# Nanobody replacements at the helical face of a WXG100 protein

An aspartate sits beside a stretch of leucine, isoleucine and valine side chains on the target, placing a negative charge next to a nonpolar surface. The target is a WXG100 family type VII secretion target from Brachybacterium, possibly a single domain of that protein, and the binder is a nanobody (VHH). All structures and effects on binding described here are computed, and none is measured.

Target sequence: MAFKGMNPEEGREVAQGVTEAGSQILELIDGVTQLVNSVEWVGPDYDAYRDEWNSFLSGPVAELVNGLEAKGKELTQHAEEQDVTSNQG

Starting nanobody: QVQLVESGGGLVQAGGSLRLSCAASGSIFILRSYGWYRQAPGKQRELVATISPSGTTDYADSVKGRFTISRDNAKNTVYLQMNSLKPEDTAVYYCRHAPFAFSDYGAYWGQGTQVTVSS

Residues are numbered sequentially along each chain, without antibody-specific numbering. Initially, the nanobody's CDR1 covers that aspartate, target D30, and the nonpolar surface around L26, L57 and V61. CDR2 reaches target N66, while CDR3 spans the helices bearing T19 and E69. Every replacement is in the nanobody, and each variant is built from and compared with the best design so far, the incumbent.

## S103K/Y105G

In CDR3, S103 rests against target T19, and Y105 lies across target T19, E20 and S23. Replacing them with lysine and glycine is predicted to impair binding. The variant has no reliable placement on the target. Glycine removes a broad ring and loosens the backbone, which may outweigh any attraction between the lysine and nearby acidic groups. The starting design remains the incumbent.

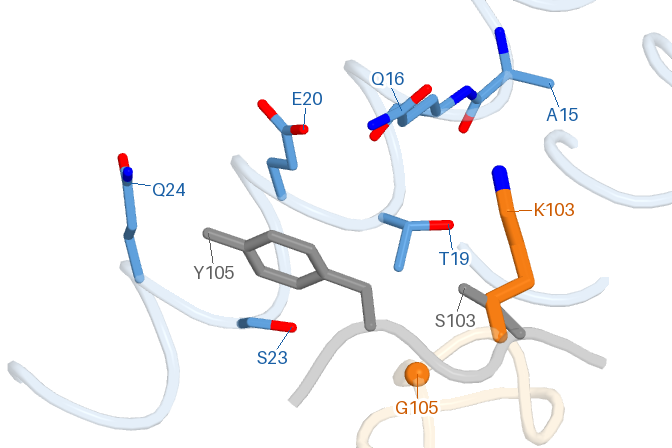
S103K/Y105G laid onto the earlier pose near target T19, E20 and S23, with old side chains gray, new ones orange and target residues blue. These views use one predicted model apiece and draw its polar contacts as dashes; a bond that most other predictions lack is treated as absent in the text.

## S33A

S33 of CDR1 makes no consistent contact with the target. Removing its hydroxyl is predicted to improve binding, and S33A is carried forward. Alanine makes no consistent contact either, and the nanobody's F100 loses touch with target V65. The contacts do not explain the gain, which could arise within the loop itself.

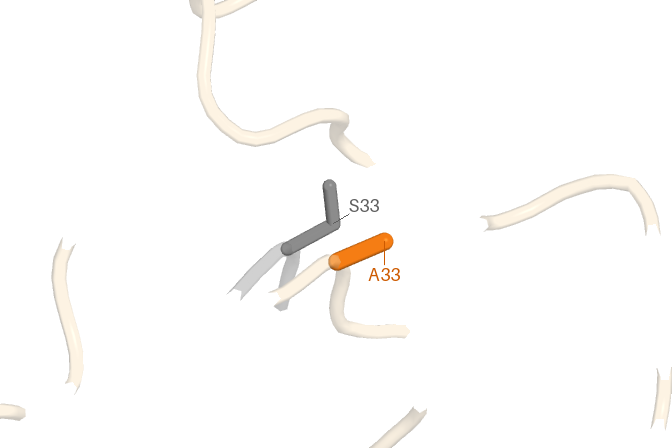
S33A, with no target residue near enough to be drawn.

## P53S/Y105F

P53 of CDR2 leans on target V65, while Y105 still covers target T19, E20 and S23. Together, serine and phenylalanine are predicted to improve binding, so both enter the incumbent.

S53 hydrogen-bonds to target N66, and F105 keeps the tyrosine's partners, suggesting that the hydroxyl is dispensable. In CDR3, F100 regains target V65 and the backbone at A101 and F102 hydrogen-bonds to target E69, although S103 leaves target T19. The benefit cannot be assigned to either replacement alone.

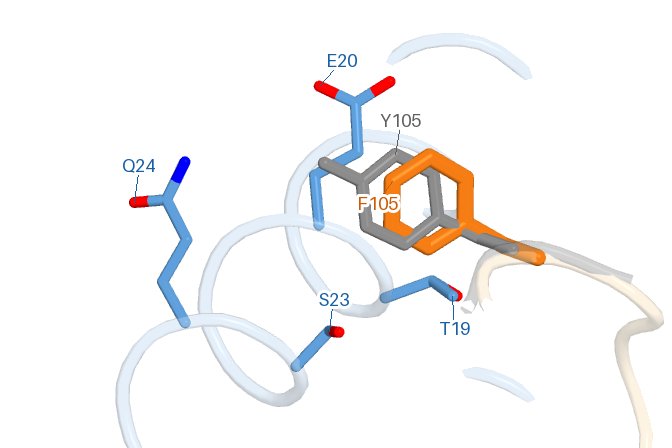
Y105F beside target T19, E20, S23 and Q24.

## L31W/F100L

L31 of CDR1 nestles among target L26, V61 and A62, and F100 of CDR3 meets target T19, G22, V65, L68 and E69. Enlarging the first and shrinking the second is predicted to impair binding severely, and the pair is discarded. No dependable pose emerges. Tryptophan may crowd its site, while leucine may underfill the space beside target G22, which has no side chain.

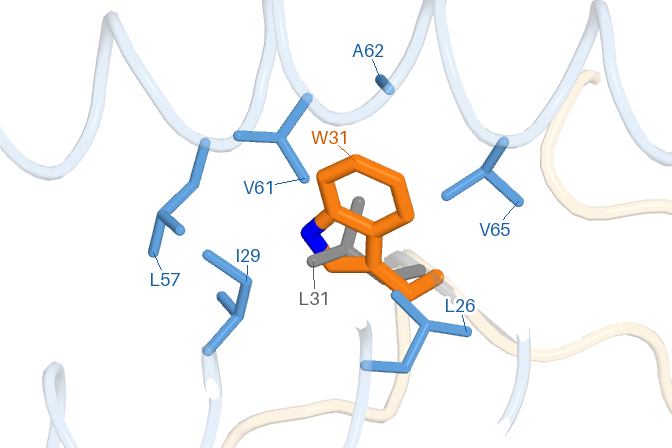
L31W laid onto the earlier pose, among target L26, L57, V61, A62 and V65.

## F102S/F105K

The ring of F102 lies along target E69, G72 and K73, with its backbone hydrogen-bonded to E69, and F105 covers target T19, E20 and S23. With serine and lysine in their place, the variant is predicted to impair binding greatly and is set aside.

S102 only grazes target E69, K105 only grazes target E20, and F100 loses target L68. A possible charge pairing with E20 seems a poor substitute for the surface that the rings cover.

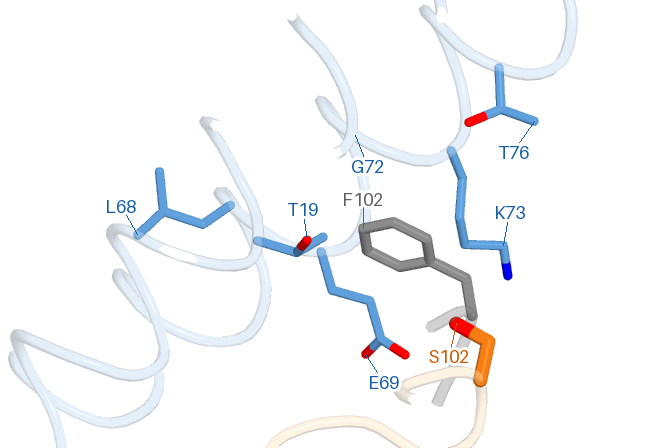
F102S near target E69, G72 and K73.

## S52T/F102Y

S52 of CDR2 touches target E69, and F102 lies along target E69, G72 and K73. Adding a methyl group to the former and a hydroxyl to the latter is predicted to improve binding. This variant becomes the incumbent.

T52 stays against E69. Y102 retains the phenylalanine's contacts and also reaches target T19, with which it forms a hydrogen bond. The nanobody's L31 trades target L26 for V65, and F100 gives up target T19 and V65. Bridging the helices through tyrosine is a plausible source of the gain, though threonine may contribute.

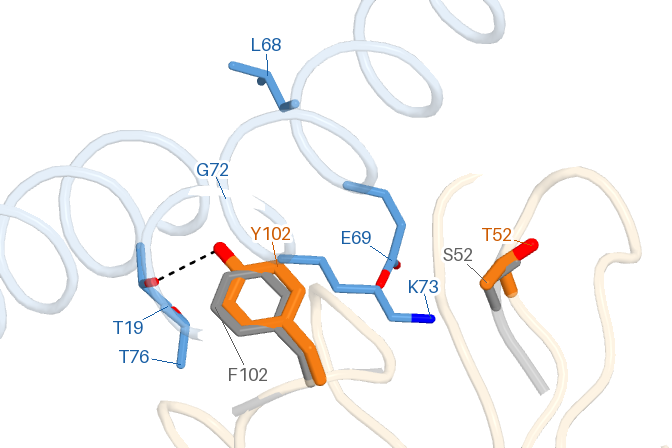
S52T/F102Y with target T19, E69, G72 and K73.

## R32N/F100K

R32 of CDR1 forms a salt bridge with target D30 and leans on L26, while F100 now sits against target G22, L68 and E69. Asparagine and lysine here are predicted to impair binding sharply, leaving the incumbent unchanged. The complex cannot be modelled with confidence. Asparagine lacks arginine's reach and charge, and lysine brings a charge into a partly nonpolar site, so either could be responsible.

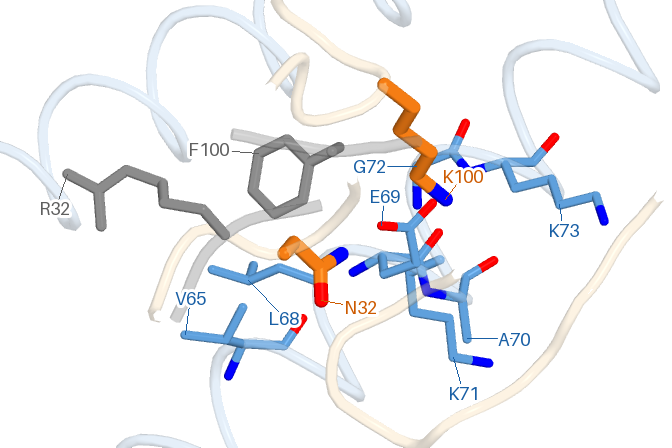
R32N/F100K laid onto the earlier pose, with target V65, L68, E69 and G72.

## P99R

P99 of CDR3 touches target S23. Arginine at this position is by itself predicted to impair binding heavily and is not kept. The nanobody's placement becomes uncertain. Proline restricts the backbone and may position the neighboring F100, whereas arginine is flexible and needs much more room.

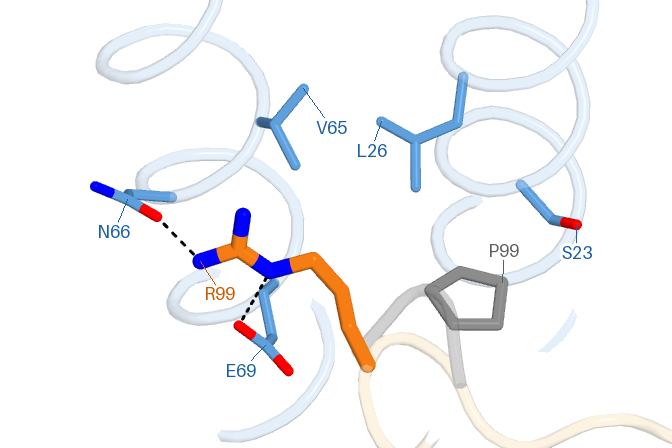
P99R amid target S23, L26, V65, N66 and E69.

## R32S/A101E

R32 engages target L26 and D30, and the backbone of A101 in CDR3 hydrogen-bonds to target E69. The serine and glutamate combination is predicted to impair binding by a wide margin and is dropped. It yields no trustworthy pose. Serine cannot form the salt bridge and glutamate adds negative charge near E69, both probably unfavorable on this acidic surface.

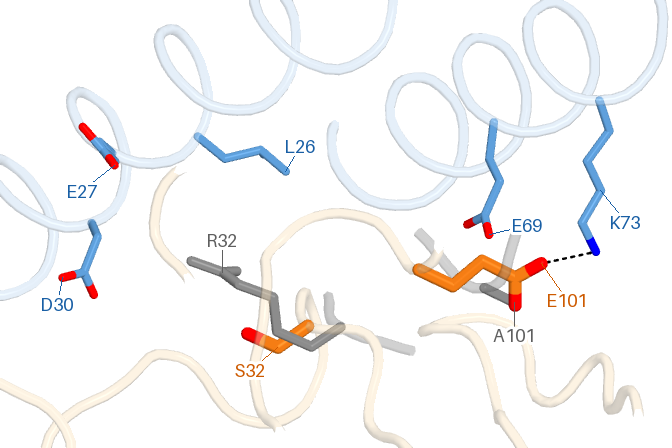
R32S/A101E with target L26, E27, D30, E69 and K73.

## I30P/S103G

I30 of CDR1 contacts target L57 and S58, while S103 just brushes target T19. Introducing proline and glycine is predicted to impair binding substantially, so neither is retained. The model settles on no clear binding mode. Proline could distort CDR1 and glycine could loosen CDR3, but their effects are not separated.

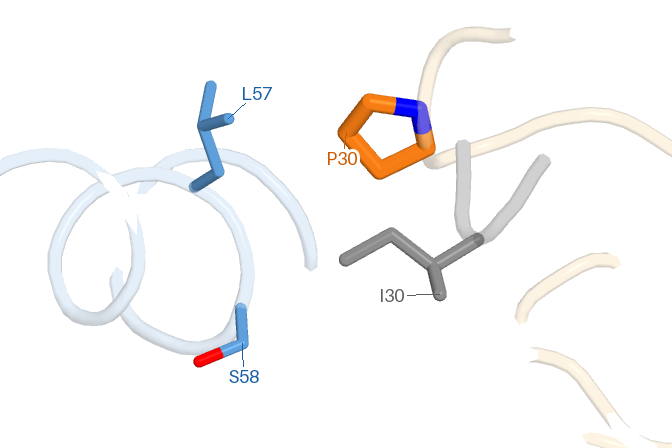
I30P laid onto the earlier pose beside target L57 and S58.

## R32L/Y102H

R32 pairs with target D30 and touches L26, and Y102 links target T19 to E69, G72 and K73. Exchanging them for leucine and histidine is predicted to impair binding severely, and the incumbent stands. The docking geometry is left unresolved. Leucine could suit L26 but offers D30 no partner, and histidine may be too short to reach T19.

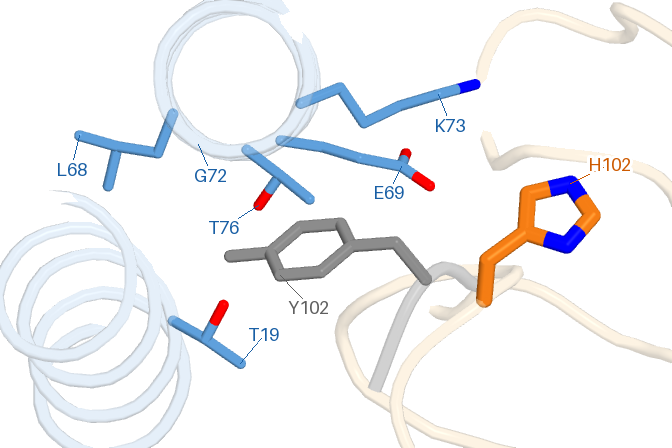
Y102H near target T19, E69, G72 and K73.

## R32Y/Y102L

The same positions, R32 at target L26 and D30 and Y102 between target T19 and K73, now receive tyrosine and leucine. This pair is predicted to impair binding greatly and is not adopted.

Y32 touches both of arginine's partners and hydrogen-bonds to D30, but L102 makes only glancing contact with target E69 and K73. CDR1 contacts also shift: I28 loses target I29 and L57 while gaining Q34 and a backbone hydrogen bond to D30, I30 loses target S58, and L31 regains target L26. The added contacts apparently cannot offset the missing salt bridge and the lost ring at 102.

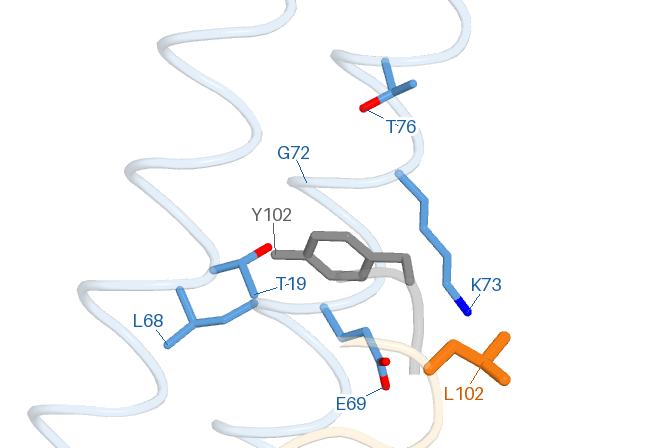
Y102L near target T19, E69, G72 and K73.

## A33N/F100H

A33 has marginal contact with target E69, and F100 lies against target G22, L68 and E69. Asparagine and histidine, both more polar, are predicted to impair binding strongly and are left behind. No well-defined complex results. Position 33 may have little room, or histidine may match the nonpolar surface at L68 less well than phenylalanine does.

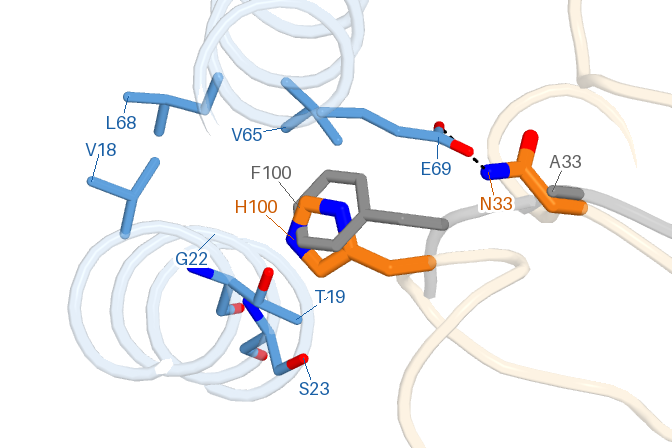
A33N/F100H with target T19, G22, V65, L68 and E69.

## I28E/A101E

I28 of CDR1 fits against target I29, D30, T33 and L57, and A101 meets target E69 through its backbone. Glutamate at both positions is predicted to impair binding, so the incumbent is kept.

E28 gains a backbone hydrogen bond to target D30 but loses I29, and E101 keeps the backbone bond to target E69. Each new carboxylate lies close to its acidic partner, making repulsion a likely cost. S54 also loses target N66, and Y102 loses its backbone bond to E69. The predicted penalty is smaller than for R32S/A101E, hinting that losing arginine contributes there.

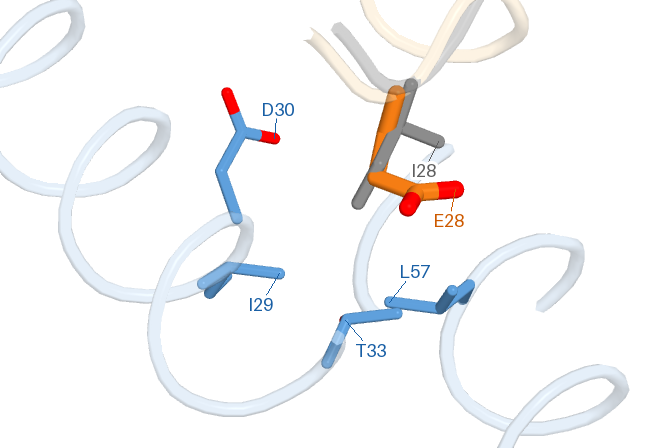
I28E beside target I29, D30, T33 and L57.

## S27A/S103I

S27 of CDR1 and S103 of CDR3 make only faint contact with target D30 and T19, respectively. Their replacement by alanine and isoleucine is predicted to impair binding markedly, and the variant goes no further.

A27 remains peripheral, while I103 settles against T19. The nanobody's I28 gains a backbone hydrogen bond to target D30, and L31 regains target L26. The hydrogen bond to target N66 passes from S54 to S53, and A101 loses its bond to target E69. These mixed changes do not readily explain so large an effect.

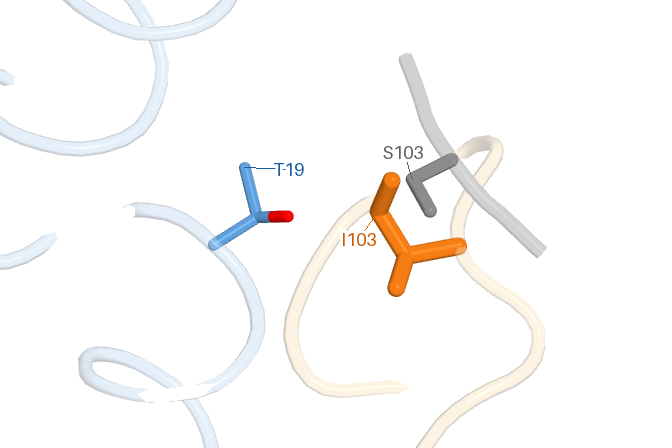
S103I beside target T19.

## L31I

L31 in the incumbent contacts target V61, A62 and V65. Its isomer isoleucine is predicted to impair binding severely and is not carried forward. The nanobody adopts a different pose, in which I31 merely skims target S23. Because size and hydrophobicity hardly change, shape is the likely cause: isoleucine branches nearer the backbone and may fit neither the loop nor the original site.

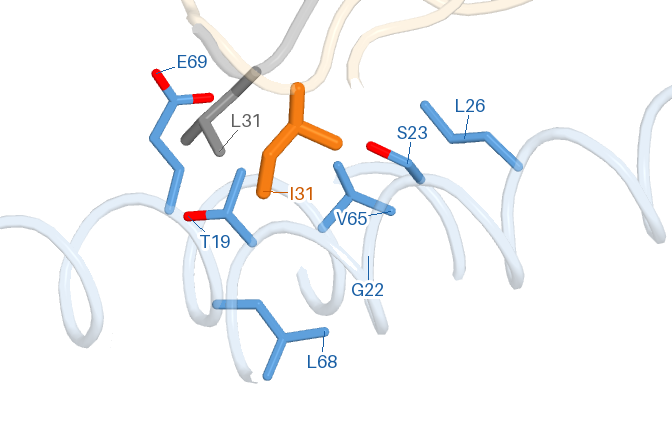
L31I with the old binder laid onto the new pose, near target G22, S23, L26 and V65.

## A33F/F105N

A33 sits at the fringe of target E69, and F105 now covers target E20 and S23. Phenylalanine at 33 with asparagine at 105 is predicted to impair binding greatly, and the incumbent holds. The pose is too uncertain to assign contacts. A ring may overcrowd position 33, while asparagine probably covers less of the helix than F105 does.

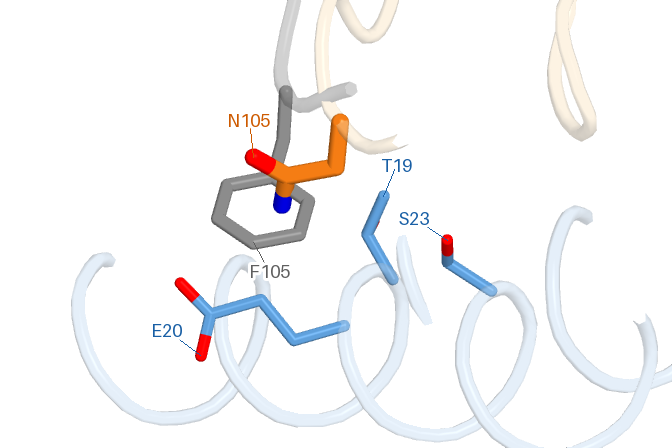
F105N beside target T19, E20 and S23.

## The resulting design

The best design overall carries S33A/S52T/P53S/F102Y/Y105F. It is predicted to bind far better than the starting nanobody, and its interface is modelled with confidence.

Final nanobody: QVQLVESGGGLVQAGGSLRLSCAASGSIFILRAYGWYRQAPGKQRELVATITSSGTTDYADSVKGRFTISRDNAKNTVYLQMNSLKPEDTAVYYCRHAPFAYSDFGAYWGQGTQVTVSS

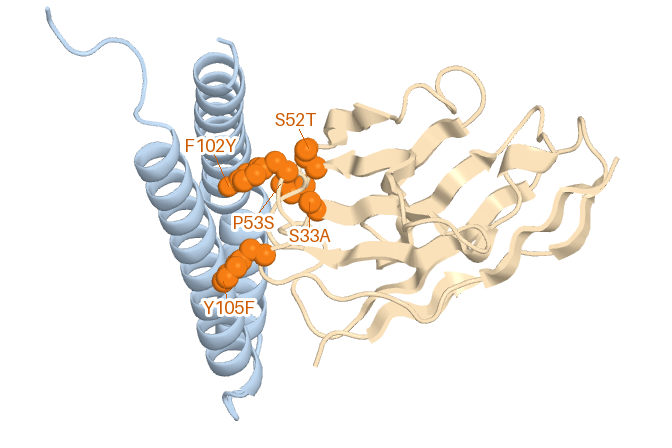
The whole final complex, with the target pale blue, the binder pale orange and side chains that differ from the start as orange spheres.

## What the predictions favor at this site

In CDR1, the predictions favor aliphatic side chains: I28 and I30 around target L57, and specifically leucine at 31 against target V61, A62 and V65. Arginine at 32 supplies both nonpolar contact with target L26 and a charge for D30, and position 33 fares best as alanine. CDR2 contributes small polar residues, with T52 against target E69 and S54 hydrogen-bonded to target N66.

In CDR3, they favor proline at 99 followed by aromatic rings: F100 at target G22 and L68, Y102 bridging target T19 and the E69 helix, and F105 over target E20 and S23. The backbone at 101 and 102 provides hydrogen bonds to E69. The evidence for R32 and the rings comes from paired replacements, so their individual contributions remain inferred.

The changes to avoid are added acidic groups near target D30 or E69, loss of the arginine or the rings, altered shape at 31 and arginine at 99. Even lightly contacting positions call for caution, since every variant that alters the nanobody's S103 is predicted to impair binding.